The target is the YcgL domain-containing protein I596_163 from Xanthomonadales.

Target sequence: MDCFVYKSVRKNDTYIFLRDEEGFDVLPAPLAEQLGELAFVIALQLSPERKLAREDVNVVMRNLHEQGFHLQLPLPDDSFMMGPS

Starting binder: LEGMVVDVILLVMLLMGVRPPESEVREFARRIAGVESPERAERVFTRFFYEVLRKYGVEGFTPGQIEEYRRQAFAQVLKILRMIWRARRNQ

In silico complex, binder last:
Amino acid sequence: MDCFVYKSVRKNDTYIFLRDEEGFDVLPAPLAEQLGELAFVIALQLSPERKLAREDVNVVMRNLHEQGFHLQLPLPDDSFMMGPS
Amino acid sequence: LEGMVVDVILLVMLLMGVRPPESEVREFARRIAGVESPERAERVFTRFFYEVLRKYGVEGFTPGQIEEYRRQAFAQVLKILRMIWRARRNQ
């Protein structure tokens, strides 16, 4: 299944996956207000065989099917850079 | 527009659990924007993509899964590059 990934310009490392391109109407108004401006990043194909490092792809696909979107938030420790710097 | 290239790379790396420094990705985005050949841009992108994975480490992904991410990432990057190249020619 295809999904369309958008980034919140305001919130670091915060992404919204949409079932439909530009299908923002499915977002609850409070969520849309919190995310602010959304910038398109990429279209991806999801399948049970696609591996995601942080999430179960089946959960993402279920959310897209049932509600039209999936919100990916940074993990709590992502607010601190974990890399070499 | 270069920021859009950065966004693609950072997202795809995050989906594989890899987190390169944003400054390194921004430097690359500036470099590849000057490569006005799709074939050479793909080679430059592919080298960078795999160098990042080797340097910062990727775990739990097969070579095929990684190549699919690279292929999709470059397809989007190329669309953005074409916009950058067009904008520069219109100056």

All the structures and binding outcomes below come from computer predictions, and none has been measured.

The first variant is L11M/Y69W. In the starting binder, Leu11 on helix 1 packs against the target's Val5, Tyr15 and Val41. Tyr69 on helix 4 lies against the target's Arg50, and its side chain hydrogen-bonds to the backbone of the target's Lys51. Upon L11M/Y69W, the complex with the target is predicted to form less readily, so the starting binder stays the parent sequence. Met11 keeps its old contacts and adds the target's Ile42, while Trp69 keeps the hydrogen bond and reaches the target's Leu44 and Leu52 as well. Elsewhere, binder Asp7 loses a salt bridge with the target's Lys7, and binder Gln65 loses a hydrogen bond to the backbone of the target's Glu49. The contacts don't settle which change matters.

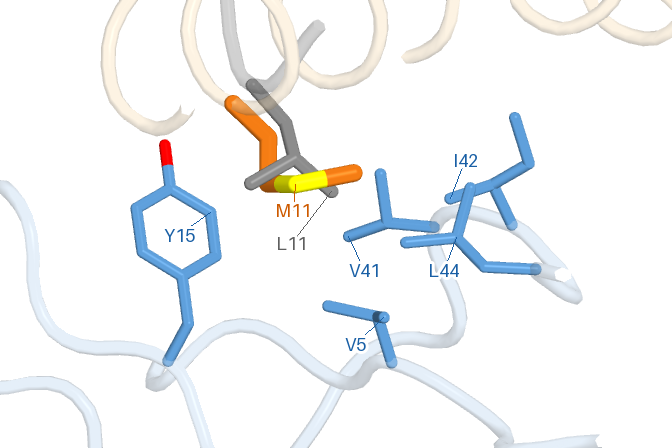
Close-up of L11M, with the old side chain in gray, the new one in orange and the target's Val5, Tyr15, Val41, Ile42 and Leu44 in blue. In every panel, a dashed line is a polar contact in that particular model; a bond that most other predictions lack is treated as absent in the text.

The next variant is P21A/Q72E. Pro21, in a loop, has no steady contact with the target. Gln72, on helix 4, hydrogen-bonds to the target's Arg50. The predicted outcome of P21A/Q72E is a gain in binding to the target, and both mutations carry forward into a new parent sequence. Ala21 still touches nothing. Glu72 forms a salt bridge with the target's Arg50, hydrogen-bonds to the backbone of the target's Gln45 and packs on the target's Leu44; nearby, binder Glu68 now packs on Arg50 too. A likely reason is that an acidic side chain suits the positive charge of Arg50 better than a neutral one.

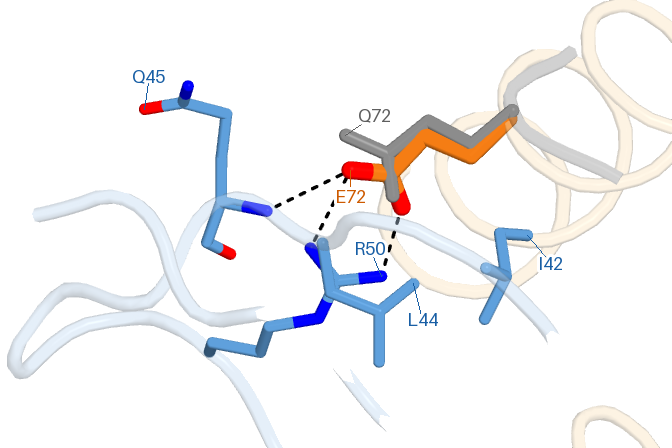
Close-up of Q72E, with the target's Ile42, Leu44, Gln45 and Arg50.

L11F/G34E/Q65E returns to Leu11, with its packing on the target's Val5, Tyr15 and Val41. Gly34 on helix 2 is away from the target. Gln65 on helix 4 hydrogen-bonds to the backbone of the target's Glu49 and packs on the target's Lys51. Predicted binding verdict, L11F/G34E/Q65E in the binder: steady. The parent sequence is unchanged. Phe11 spreads further, adding the target's Phe17, Ile42 and Leu44. Glu65 keeps only the packing on Lys51, Glu34 touches nothing, and the backbone of binder Gly60 gains a hydrogen bond to Lys51. Perhaps Leu11 already covers this hydrophobic patch well enough that a larger ring adds little.

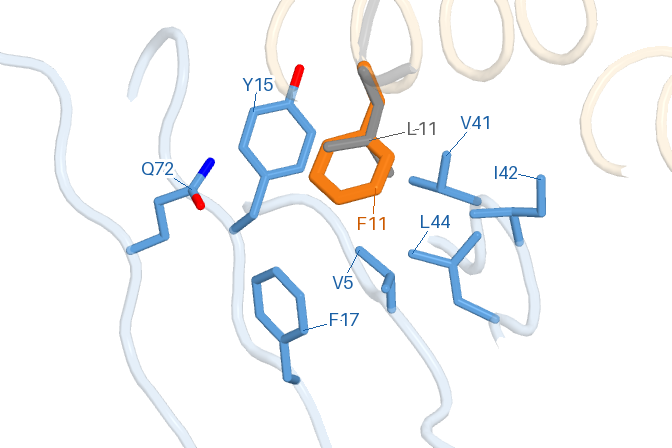
Close-up of L11F, with the target's Val5, Tyr15, Phe17, Val41, Ile42, Leu44 and Gln72.

In M16F/Q76I, Met16 on helix 1 only grazes the target's Ala53, and Gln76 on helix 4 packs on the target's Ile42. Upon M16F/Q76I, the complex with the target is predicted to form far less readily, and neither mutation is kept. The model doesn't settle on a reliable placement for this variant, so there are no new contacts to compare, and the blame can't be divided between the two positions.

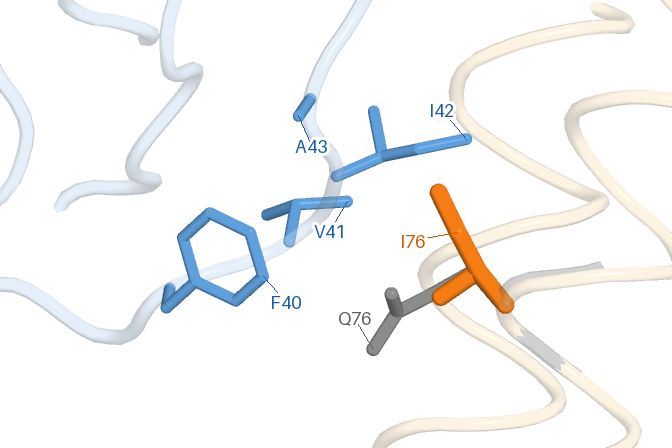
Close-up of Q76I, with the variant laid onto the earlier design's pose, near the target's Phe40, Val41, Ile42 and Ala43.

L14K/Q65E/K79R changes one residue on helix 1 and two on helix 4. Leu14 packs on the target's Tyr15. Gln65 has the contacts with Glu49 and Lys51 already described, and Lys79 has no steady contact. The predicted outcome of L14K/Q65E/K79R is a gain in binding to the target, and all three mutations join the parent sequence. Lys14 still packs on Tyr15, and it adds a salt bridge and a backbone hydrogen bond to the target's Asp13 and a hydrogen bond to the target's Gln72. Glu65 again keeps only Lys51, the Gly60 backbone again bonds to Lys51, and Arg79 touches nothing. The opposite charges of Lys14 and Asp13 are a plausible source of the gain, though the three mutations aren't separated here.

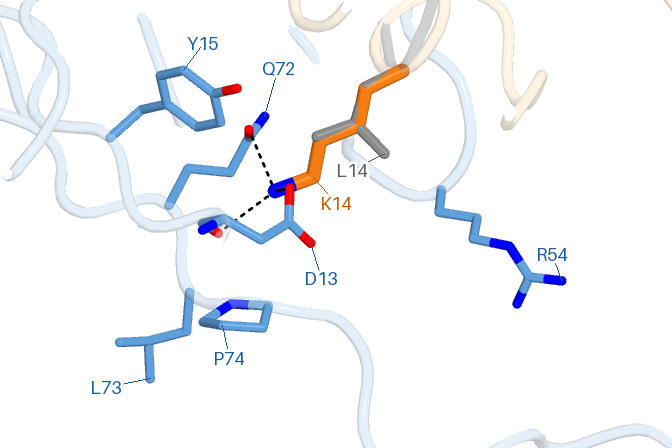
Close-up of L14K, with the target's Asp13, Tyr15, Arg54, Gln72, Leu73 and Pro74.

D7N/G34E tests Asp7 on helix 1, which packs on the target's Lys7 and Val41 and forms a salt bridge with that lysine. Gly34 is again out of contact. Predicted binding verdict, D7N/G34E in the binder: steady. The parent sequence stands. Asn7 keeps the packing on Lys7 and Val41 but loses the salt bridge, and Glu34 touches nothing. The charge pair may contribute little at this spot.

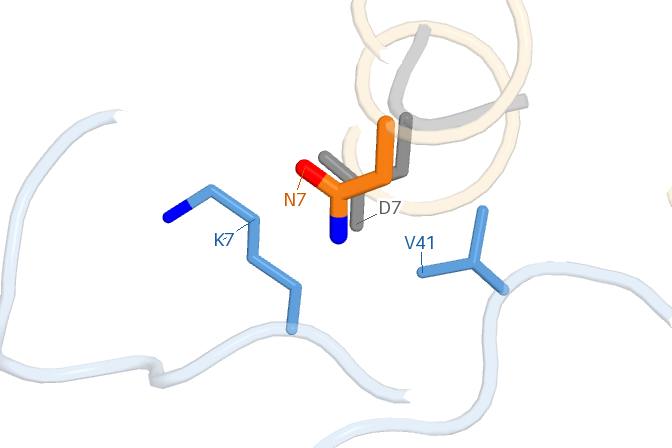
Close-up of D7N, with the target's Lys7 and Val41.

L1M/E22K alters Leu1, at the start of the chain, and Glu22 on helix 2. Neither has a steady contact with the target. Upon L1M/E22K, the complex with the target is predicted to form more readily, and both mutations enter the parent sequence. Met1 and Lys22 make no steady contact either, so the contacts don't explain the gain.

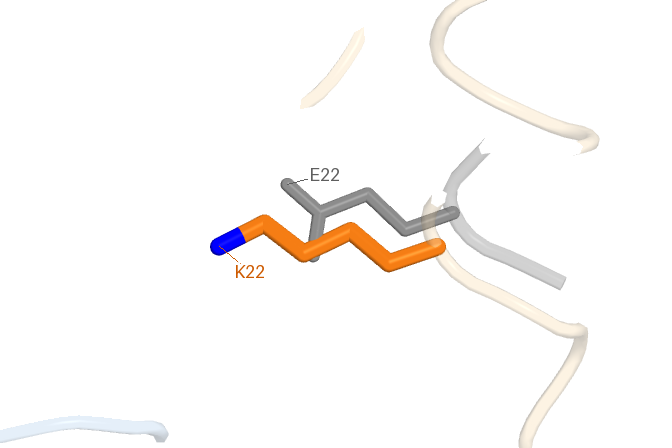
Close-up of E22K, where no target residue is close enough to be drawn.

F61L/E72Y changes two contact residues. Phe61, in a loop, packs on the target's Lys51 and Ala53. Glu72 has its salt bridge with the target's Arg50, its hydrogen bond to the Gln45 backbone and its packing on Leu44. The predicted outcome of F61L/E72Y is a large loss of binding to the target, so Phe61 and Glu72 stay. Leu61 keeps Lys51 but gives up Ala53. Tyr72 keeps Leu44 and the bond to the Gln45 backbone and packs on Arg50, but has no charge to pair with it. Binder Glu65 gains a salt bridge with the target's Lys51, which evidently doesn't compensate. The lost charge at 72 and the lost ring at 61 are both plausible causes.

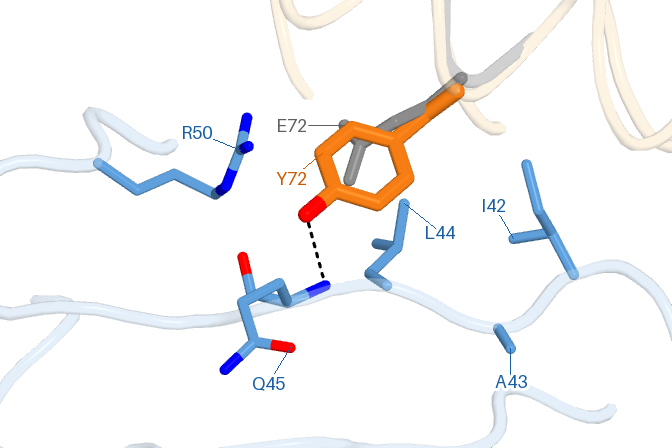
Close-up of E72Y, with the target's Ile42, Ala43, Leu44, Gln45 and Arg50.

K14T/L15V alters neighbors on helix 1. Lys14 holds the target's Asp13, Tyr15 and Gln72, while Leu15 shares a backbone-to-backbone hydrogen bond with the target's Ala53. Predicted binding verdict, K14T/L15V in the binder: worsened. The parent sequence keeps Lys14 and Leu15. Thr14 merely brushes the target's Ala53 and Gln72. Val15 retains the backbone bond and packs on the target's Leu52. Binder Leu11 gains Ile42 and binder Lys22 gains a salt bridge with Asp13, while binder Glu68 loses its salt bridge with Arg50. Threonine is probably too short, and has no charge, to replace what Lys14 does.

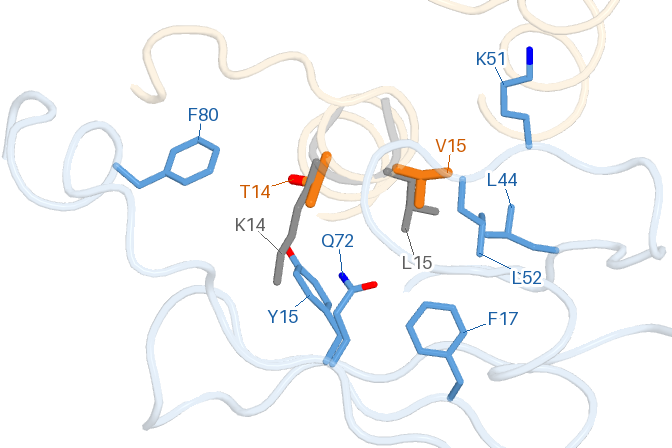
Close-up of K14T and L15V, with the target's Tyr15, Phe17, Leu44, Lys51, Leu52, Gln72 and Phe80.

V12G/F61M pairs Val12 on helix 1, which comes only lightly against the target's Ile42, with Phe61 and its packing on Lys51 and Ala53. Upon V12G/F61M, the complex with the target is predicted to form far less readily, and the parent sequence is unchanged. The predicted placement is too uncertain to read contacts from. Glycine tends to loosen a helix, which may matter here, but the loss of the aromatic ring at 61 is just as open a possibility.

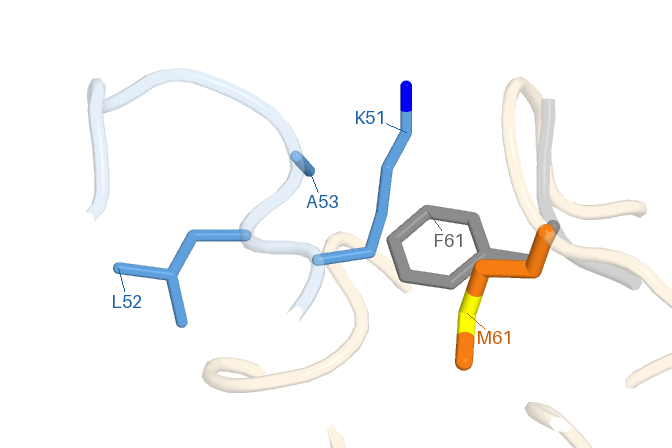
Close-up of F61M, with the variant laid onto the earlier design's pose, near the target's Lys51, Leu52 and Ala53.

G17K/Q76E places charge at two positions. Gly17, in the loop after helix 1, just reaches the target's Ala53, and Gln76 packs on the target's Ile42. The predicted outcome of G17K/Q76E is a loss of binding to the target, and neither mutation is carried forward. Lys17 sits close to the target's Arg54, and Glu76 still packs on Ile42. Repulsion between the two positive side chains is a reasonable suspicion, though Glu76 may share the cost.

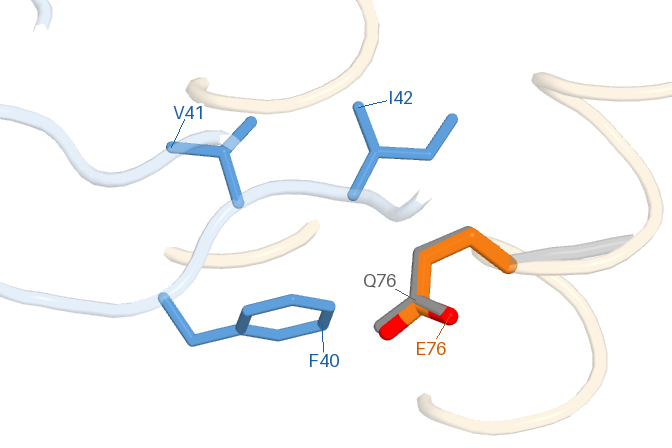
Close-up of Q76E, with the target's Phe40, Val41 and Ile42.

V5I/E42K/E59K touches helix 1, helix 3 and a loop, at three residues without steady target contacts. Predicted binding verdict, V5I/E42K/E59K in the binder: steady. The parent sequence remains. Ile5, Lys42 and Lys59 make no steady contact either, which fits positions that lie off the interface.

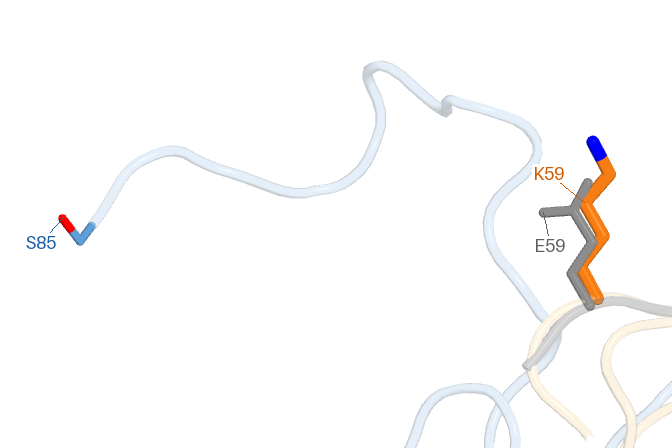
Close-up of E59K, with the target's Ser85.

D7N/P63R brings back the Asp7 mutation, again removing a side chain that packs on the target's Lys7 and Val41 and pairs with Lys7. Pro63 on helix 4 has no steady contact. Upon D7N/P63R, the complex with the target is predicted to form about as readily, and the parent sequence stays. Asn7 now packs only on Val41, and Arg63 touches nothing. As in the earlier D7N variant, the salt bridge seems dispensable.

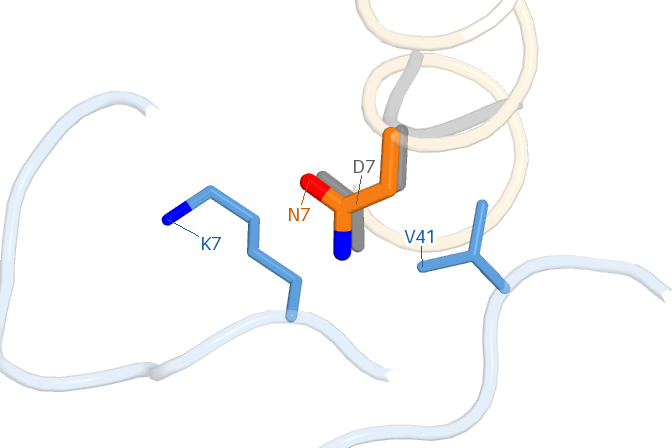
Close-up of D7N in this variant, with the target's Lys7 and Val41.

E59Q/Y69V combines loop residue Glu59, which is out of contact, with Tyr69, which packs on the target's Arg50 and hydrogen-bonds to the Lys51 backbone. The predicted outcome of E59Q/Y69V is a large loss of binding to the target, so Tyr69 and Glu59 stay. The binder is modelled in a different pose, where Val69 has no steady contact and Gln59 just grazes the target's Pro30. Valine has neither the ring nor the hydroxyl of tyrosine, which may be why the original arrangement isn't held.

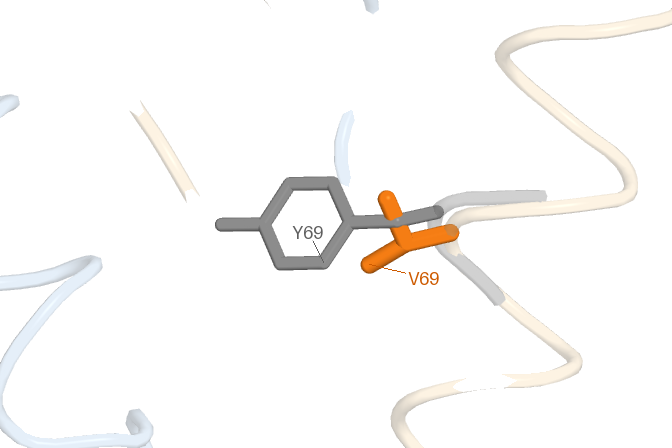
Close-up of Y69V, with the old binder laid onto the new pose and no target residue close enough to be drawn.

K14L/G17A puts leucine back at position 14, in place of the lysine that bonds to the target's Asp13 and Gln72, and changes Gly17, which lies at the edge of Ala53. Predicted binding verdict, K14L/G17A in the binder: worsened. The parent sequence keeps Lys14 and Gly17. Leu14 packs only on the target's Tyr15, and Ala17 still lightly meets Ala53. Binder Lys22 picks up a salt bridge with Asp13. The likely problem is that leucine can't answer the charge of Asp13, although G17A may add to the loss.

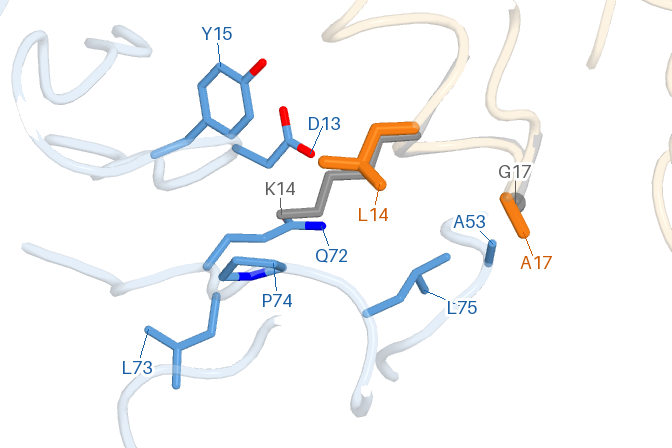
Close-up of K14L and G17A, with the target's Asp13, Tyr15, Ala53, Gln72, Leu73, Pro74 and Leu75.

D7A/E68V/A73G removes Asp7 and its contacts with Lys7 and Val41, along with two helix 4 residues: Glu68, which packs on and forms a salt bridge with the target's Arg50, and Ala73, which lightly meets the target's Ile42. Upon D7A/E68V/A73G, the complex with the target is predicted to form far less readily, and none of the three is kept. Ala7 packs only on Lys7, Val68 just skims Arg50, and Gly73 still brushes Ile42. Binder Arg19 gains packing on the target's Leu75, and binder Gln76 gains a hydrogen bond to the Val41 backbone. Loss of the acidic side chain facing Arg50 is a likely contributor, but the variant doesn't isolate it.

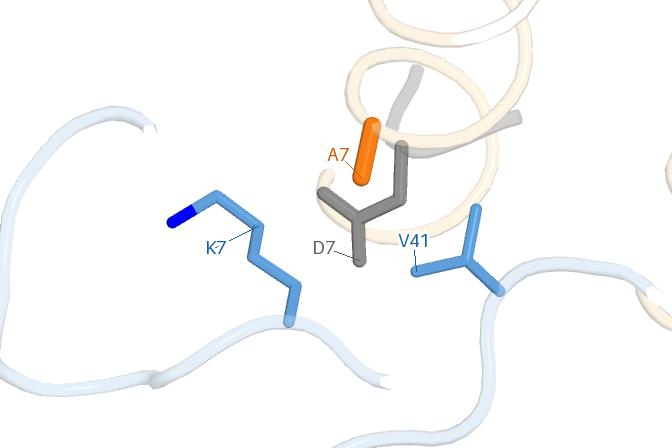
Close-up of D7A, with the target's Lys7 and Val41.

The best design is therefore the parent sequence that carries L1M, L14K, P21A, E22K, Q65E, Q72E and K79R. It is predicted to bind far better than the starting binder.

Final binder: MEGMVVDVILLVMKLMGVRPAKSEVREFARRIAGVESPERAERVFTRFFYEVLRKYGVEGFTPGEIEEYRREAFAQVLRILRMIWRARRNQ

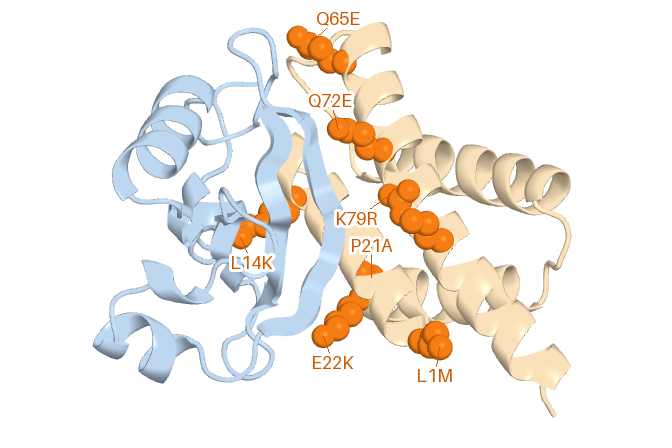
The whole final complex, with the target in pale blue, the binder in pale orange and the side chains that differ from the start as orange spheres.

The predictions favor a binder that matches this target's charges around a hydrophobic center. Position 14 wants a long, positive side chain for the target's Asp13: lysine arrives with a gain, and both threonine and leucine come with losses, though always alongside other mutations. Position 72 wants an acid for Arg50, and Glu68 probably helps there. Position 11 needs a hydrophobic side chain against Val5, Tyr15 and Val41; leucine serves, and phenylalanine brings no clear benefit. Tyr69 and Phe61 are best left alone, since every replacement tried at either comes with a predicted loss, if never in isolation. The same caution covers Gln76 beside Ile42, where isoleucine and glutamate both appear in weaker variants, and Gly17, where a lysine would face Arg54. Position 7 tolerates asparagine, so its salt bridge looks optional, while alanine there remains untested on its own. Positions without target contacts, such as 5, 34, 42 and 63, accept changes with little predicted effect. The gain with L1M/E22K is a reminder that contacts don't explain everything.